Mutating a helical minibinder against a neck protein

The starting design was a 65-residue minibinder with two helices, and it had no well-defined position on its target, a neck protein. The structures and binding outcomes described here were all computed, with no experimental measurement behind them.

Target sequence: MPKQDFNINTLPAAAGDVYGLAFTNSTRLTFSTEDAQAAYGLAVQQGAKSNTIKVGHASGEVLGITMRQNVLESKTRPGDGTINIPVGQPLAVMMEGSINIVLKTAITSADIGVSATGEFGGVAAGYTKATNIKALSYPANAGDVIPVHIVVALPK

Starting binder sequence: SEERMEELRELFQNLRRLEQMMQQVQQELQQAQDGEEREELEAKLFFLQLKYMILMKRIMRVMAQ

A model of the two together, with the target as the first chain:
Amino acid sequence: MPKQDFNINTLPAAAGDVYGLAFTNSTRLTFSTEDAQAAYGLAVQQGAKSNTIKVGHASGEVLGITMRQNVLESKTRPGDGTINIPVGQPLAVMMEGSINIVLKTAITSADIGVSATGEFGGVAAGYTKATNIKALSYPANAGDVIPVHIVVALPK
Amino acid sequence: SEERMEELRELFQNLRRLEQMMQQVQQELQQAQDGEEREELEAKLFFLQLKYMILMKRIMRVMAQ
Repeated sequence: MPKQDFNINTLPAAAGDVYGLAFTNSTRLTFSTEDAQAAYGLAVQQGAKSNTIKVGHASGEVLGITMRQNVLESKTRPGDGTINIPVGQPLAVMMEGSINIVLKTAITSADIGVSATGEFGGVAAGYTKATNIKALSYPANAGDVIPVHIVVALPK
Repeated sequence: SEERMEELRELFQNLRRLEQMMQQVQQELQQAQDGEEREELEAKLFFLQLKYMILMKRIMRVMAQ
């Protein structure tokens, strides 16, 4: 009797794509960015105004992770799938939930680090340990797209 | 369950901390005279209120389990 094979899901996940099917367990809001960016799936912190964000973290605390917008649907335009997020662009930001990010360096555990530019990497590689984000897939290599879970950063 | 009750206890404790921080920022706003200082405090208050709302949403979700 044939054994049941593994089924592979559709397309590979991209940085900034929501991970999983539990959309009711996520919180997202739209903010204007103070930074120009070349990628989605970046860590962001509170900006100078109530409606703004900037890339990075505050001592490992992350406000949210930028969510992929459907920019690739316009591949017939200049910038052929190239991400160019200008200052002032509205971005959807996941503040609680699971989302895919790209690793710049390897990780060996659920502990994940963030950079001043909102990139993700290994704490052992000098990235600041995120206080409110955990990796959901580890170990993982530089360049991997992996899911992470972010929760609201709680006061201390 | 015991784990759920402990999670709720911790979440409500954090909710109280957020309320105290928001109250403190509101008091600072009442005293602030400089437009730049006021704008910074208003942004701080907004993000605290946002965290409070998200935390309440999480509490409601845990209670509905």

Each variant was made from, and compared with, the best design up to that point, called the reference. All mutations were in the binder.

In the second helix, the predicted effect of Phe47Tyr + Leu50Phe was weaker binding. The pair added a hydroxyl to one aromatic ring and put another ring a turn away. Neither design docked reliably, so contacts could not explain the loss, and the starting design remained the reference.

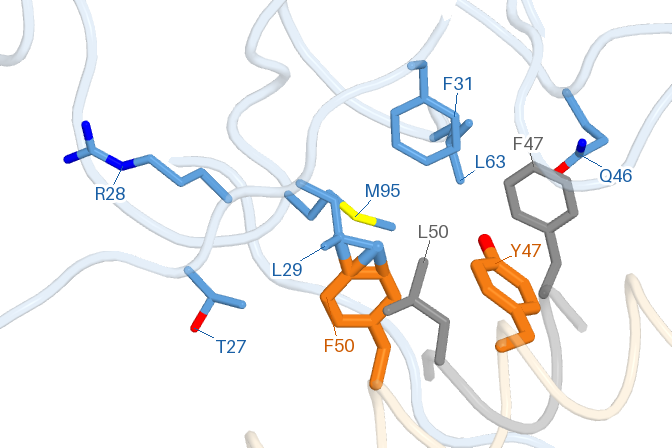
Phe47Tyr + Leu50Phe, with old side chains in gray, new ones in orange and target residues, including Leu29, Phe31, Gln46 and Met95, in blue. Throughout, dashed lines are the polar contacts of just the one model drawn; the text follows the consensus of the predictions, so the two can differ.

With Glu39Leu + Phe46Leu, the target was expected to be held more weakly. Leucine replaced an acid and an aromatic residue in the second helix, but the binder still found no definite position, and the pair was dropped.

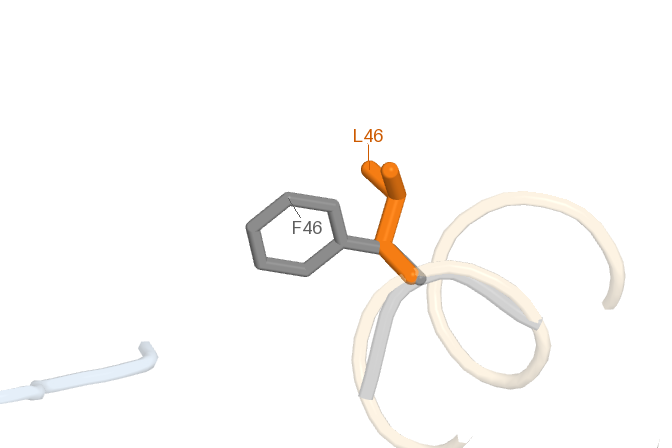
Phe46Leu, with the old binder laid onto the new pose and no target residue close enough to draw.

Modelled binding after Lys44Leu + Leu50Met was worse than that of the reference. The second helix lost a positive charge and gained a more flexible side chain at position 50. Its placement stayed uncertain, leaving no contacts to interpret.

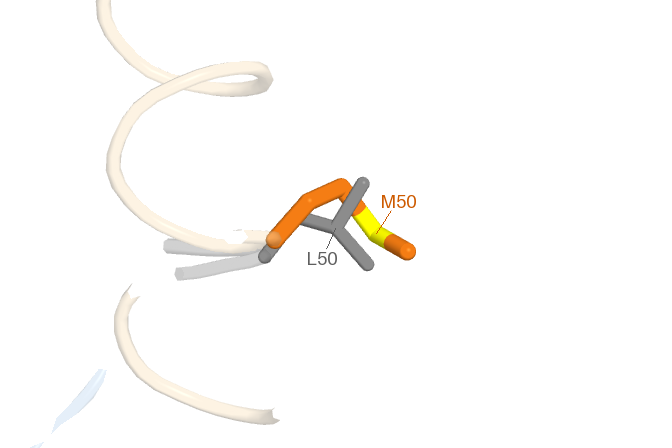
Leu50Met, with the old binder superimposed on the new pose and no target residue within drawing range.

With Lys51Tyr in the second helix, the binder's hold was predicted to loosen. Exchanging a flexible, charged side chain for a phenol ring did not settle the binder on the target, and the starting design was kept.

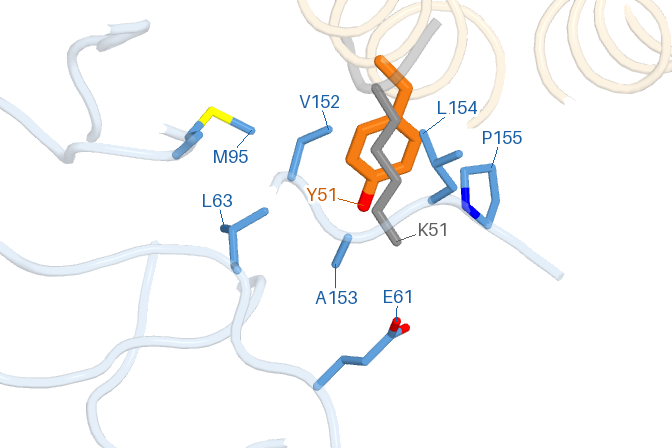
Lys51Tyr with target Glu61, Leu63, Met95 and Val152 through Pro155.

The Leu55Ala variant was computed to associate far more readily than the reference. Where the leucine design had no reliable placement, Ala55 in the second helix now rested against target Leu154, in the loop near the target's C terminus. Probably leucine had been too bulky there, and a methyl group let the helix approach while still offering a nonpolar surface. This variant became the reference.

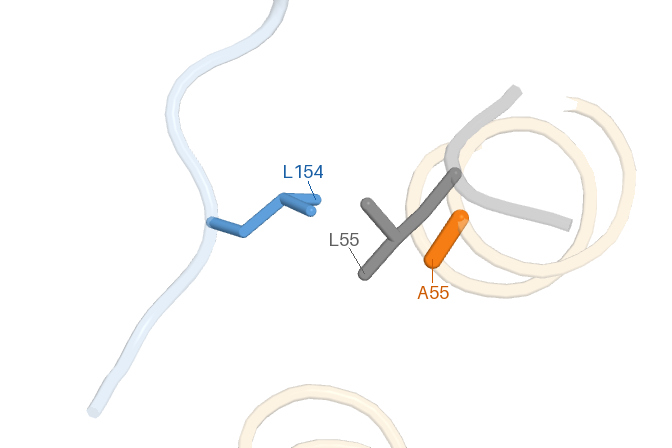
Leu55Ala beside target Leu154.

On this new background, the predicted effect of Lys51Tyr was weaker binding. Lys51 had made a salt bridge with target Glu61 and a hydrogen bond to the backbone of target Ala153; tyrosine traded these for packing against target Val152 and Leu154. Binder Phe46 and Leu50 picked up target Asn51 and Phe31, respectively, while binder Phe47 left target Ser50. Hydrogen bonds from binder Asn14 to the target Pro155 backbone and from the binder Ala43 backbone to target Gln46 also went. The new packing apparently did not repay the polar losses, and lysine stayed.

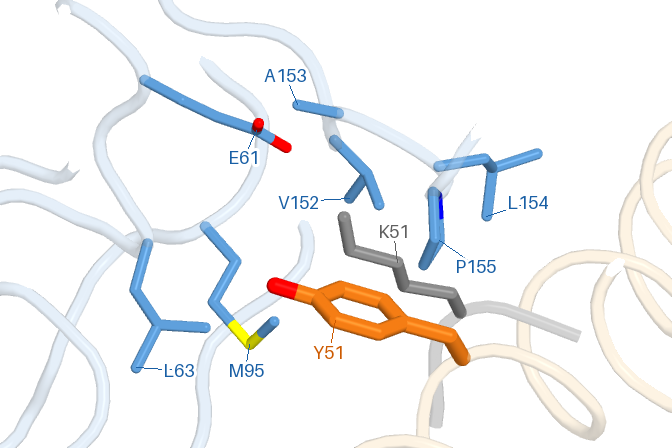
Lys51Tyr in the Ala55 binder, with target Glu61, Leu63, Met95 and Val152 through Pro155.

With Phe46Tyr, the target was predicted to be held far more weakly. Phe46, in the second helix, had lain against target Ser50, and with tyrosine the binder no longer docked convincingly. The added hydroxyl may have lacked either room or a hydrogen-bonding partner.

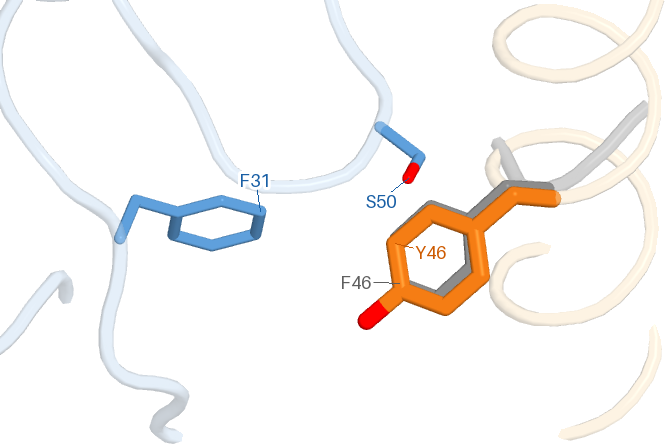
Phe46Tyr laid onto the reference pose, near target Phe31 and Ser50.

Computed binding after Lys44Arg + Arg61Pro was far worse than that of the reference. Binder residue 44 only grazed target Gln46, whether lysine or arginine. Arg61 had leaned on target Asn25, whereas Pro61 made no lasting contact. Proline also lacks the backbone amide hydrogen a helix needs, which made it the likelier cause, though the two mutations were not separated.

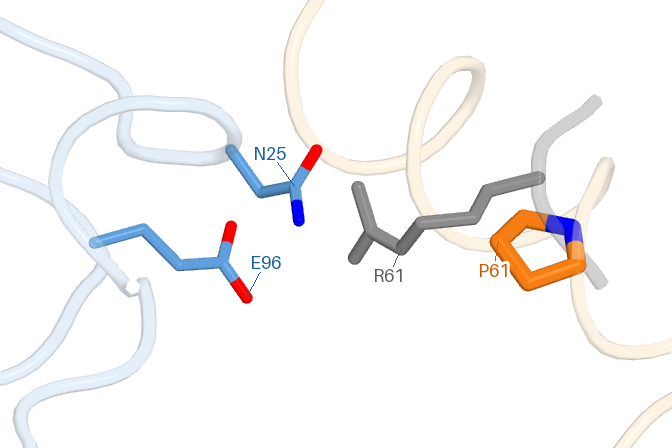
Arg61Pro with target Asn25 and Glu96.

With Ala55Ser present, the modelled hold loosened greatly. Ala55 had touched target Leu154, and the serine variant had no dependable position at all. Smallness alone was evidently not enough: a hydroxyl is costly to bury against leucine, and serine favors a helix less than alanine does.

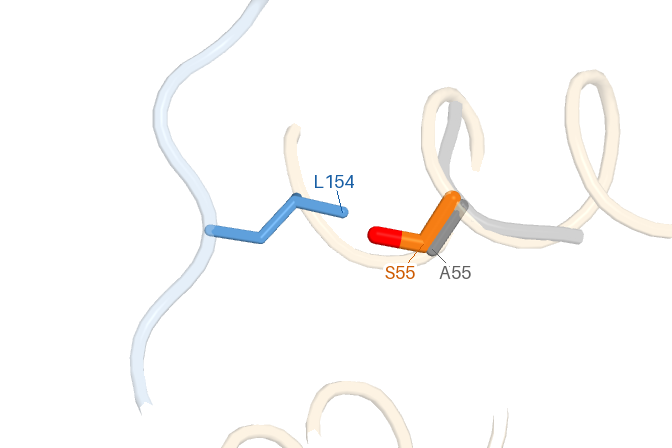
Ala55Ser laid onto the reference pose, beside target Leu154.

The Leu18Tyr variant was expected to associate much less readily than the reference. Leu18, in the first helix, had made a nonpolar contact with the ring of target Pro155. Tyrosine left the docking uncertain, and either its bulk or its hydroxyl could have been responsible.

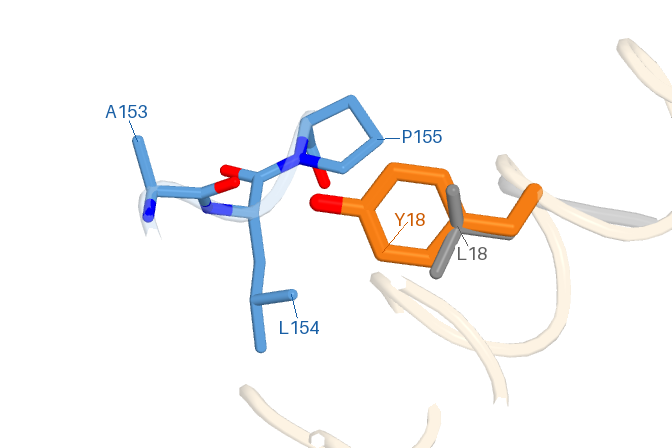
Leu18Tyr laid onto the reference pose, with target Ala153, Leu154 and Pro155.

The predicted effect of Leu18Phe was much weaker binding. Again, replacing the leucine that met target Pro155 left no reliable placement. Since phenylalanine has no hydroxyl, the two variants together suggested that a large, rigid ring did not fit here. The Leu55Ala design remained the reference.

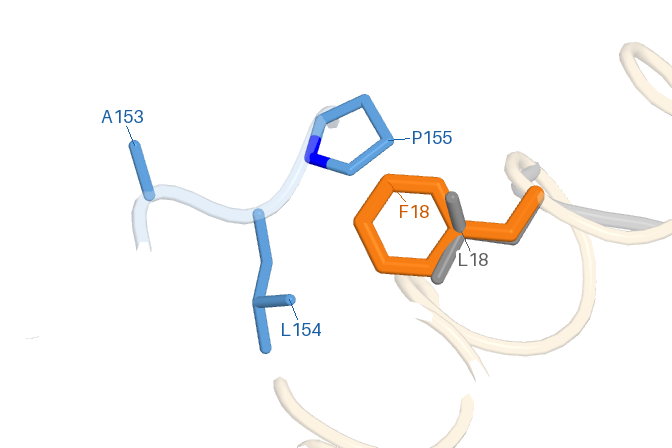
Leu18Phe superimposed on the reference pose, with target Ala153, Leu154 and Pro155.

With Asn14Met in the first helix, the target was computed to be held more weakly. Asn14 had both touched target Leu154 and hydrogen-bonded to the backbone of target Pro155. Methionine kept the packing but lost the hydrogen bond, which may have contributed to the decline.

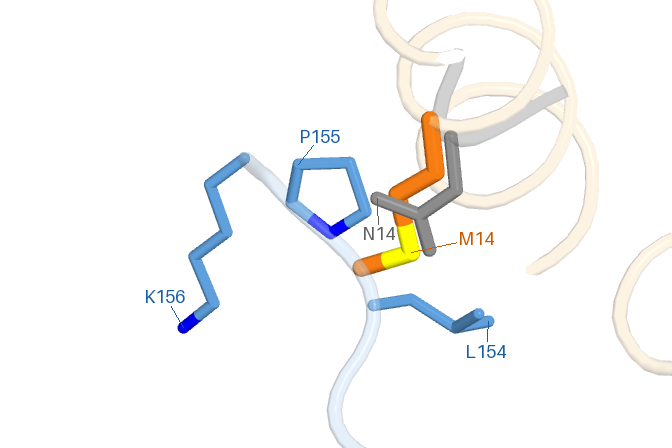
Asn14Met with target Leu154, Pro155 and Lys156.

Predicted binding after Leu50Val + Lys51Tyr was far better than that of the reference. Val50 kept the leucine's contacts with target Leu29 and Met95. Tyr51 gave up the lysine's bonds to target Glu61 and Ala153 and lay against target Leu63, Leu154 and Pro155. The binder Glu42 backbone gained a hydrogen bond to target Ser50, and binder Phe46 and Ile54 reached target Asn51 and Leu154, respectively. The binder lost the hydrogen bonds made by its Asn14 and Ala43, along with the contact between its Arg17 and target Pro155.

Tyrosine alone had fared worse on the same background, so valine made the difference in its presence. Perhaps the shorter side chain let the helix settle so that the ring could reach target Leu63. Leu50Val was never tried alone, and both mutations were carried into the new reference.

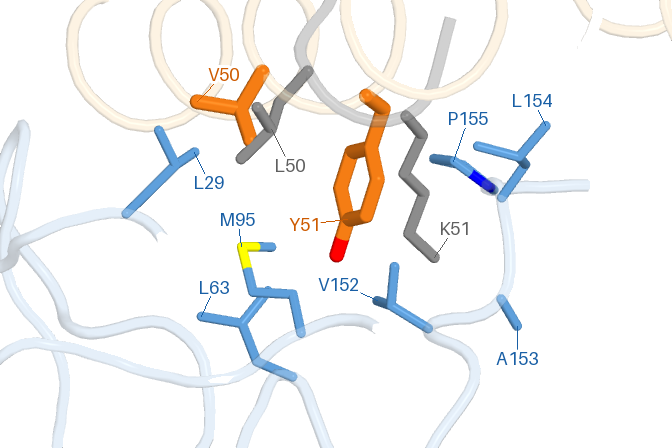
Leu50Val + Lys51Tyr with target Leu29, Leu63, Met95 and Val152 through Pro155.

With Phe47Trp + Ala55Leu, the binder's hold was expected to loosen sharply. Phe47 had rested on target Phe31 and Gln46, and Ala55 on target Leu154; with both enlarged, the binder had no clear position. This fitted the earlier hint that leucine was too large at 55, but the tryptophan's share could not be judged.

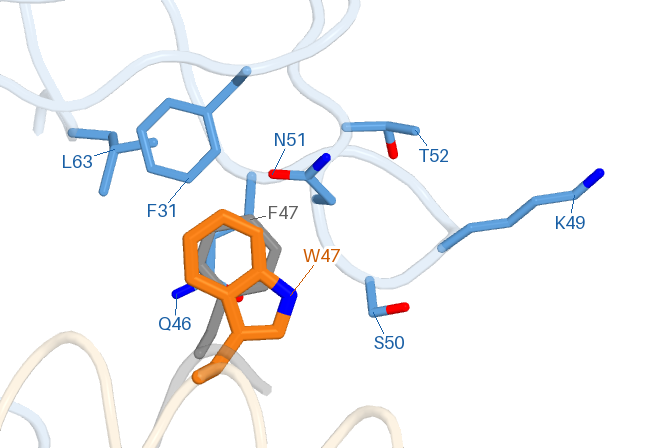
Phe47Trp among target residues including Phe31, Gln46, Ser50 and Leu63.

The Lys44Tyr + Lys57Ser variant was modelled to associate far less readily than the reference, and its docking became uncertain. Lys44 had made no persistent target contact, whereas Lys57 had hydrogen-bonded to target Thr27 and the backbone of target Ser26. Serine was probably too short to do the same, although an effect of the tyrosine could not be excluded.

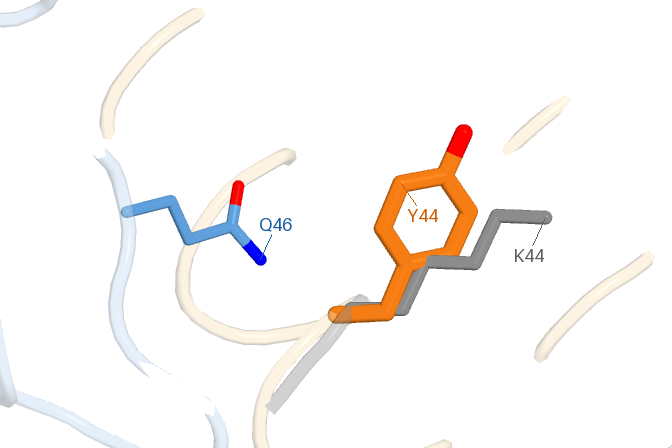
Lys44Tyr laid onto the reference pose, near target Gln46.

The computed effect of Asn14Leu was much weaker binding. Leucine touched target Leu154 just as asparagine had, but contacts shifted elsewhere. Binder Tyr51 left target Leu63 and gained target Val152, binder Met21 lost target Pro155, and binder Ile54 lost target Leu154. The Asn14 hydrogen bond was already absent from this reference, so its loss could not be the reason. More plausibly, a larger nonpolar side chain disturbed the fit around the target loop, as methionine may also have done. Asparagine was kept.

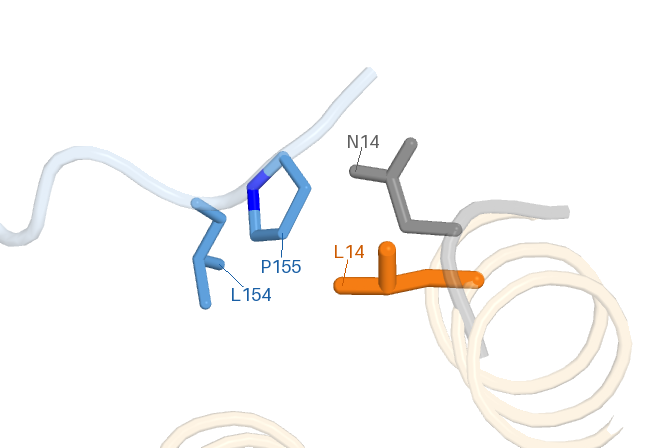
Asn14Leu with target Leu154 and Pro155.

The best design overall carried Leu50Val + Lys51Tyr + Leu55Ala. It had a confidently modelled interface and was predicted to bind far better than the starting design.

Final binder sequence: SEERMEELRELFQNLRRLEQMMQQVQQELQQAQDGEEREELEAKLFFLQVYYMIAMKRIMRVMAQ

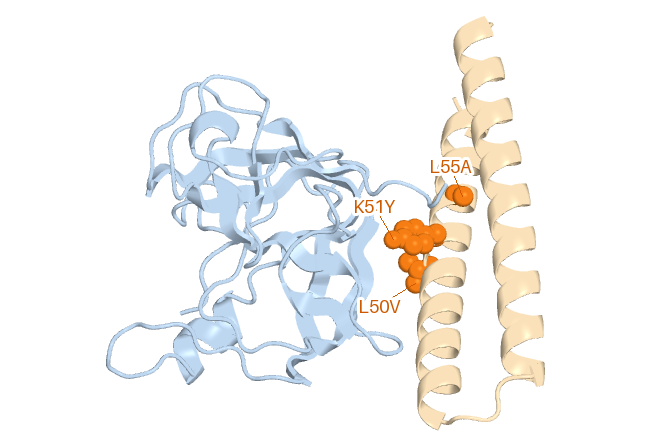
The whole final complex, with the target in pale blue, the binder in pale orange and the side chains from Leu50Val + Lys51Tyr + Leu55Ala as orange spheres.

The predictions favored a closely fitted nonpolar face on the binder's second helix. They preferred a small, nonpolar alanine at 55 against target Leu154, and a compact valine at 50 on target Leu29 and Met95, paired with tyrosine at 51 against target Leu63, Leu154 and Pro155. Binder Ile54 spanned target Thr27, Met95, Val152 and Leu154, while the phenylalanines at 46 and 47 met target Phe31. On the first helix, a small polar asparagine at 14 and an aliphatic leucine at 18 suited the target's Leu154 and Pro155.

Long, basic side chains supplied polar contacts: binder Lys57 bonded to target Ser26 and Thr27, and binder Arg58 and Arg61 formed salt bridges with target Glu96, though none was mutated alone. The predictions disfavored leucine or serine at 55, aromatic rings at 18, larger nonpolar residues at 14, tyrosine at 46, and tyrosine at 51 while leucine remained at 50. On the less direct evidence of paired mutations, they also argued against shortening Lys57 or putting proline at 61.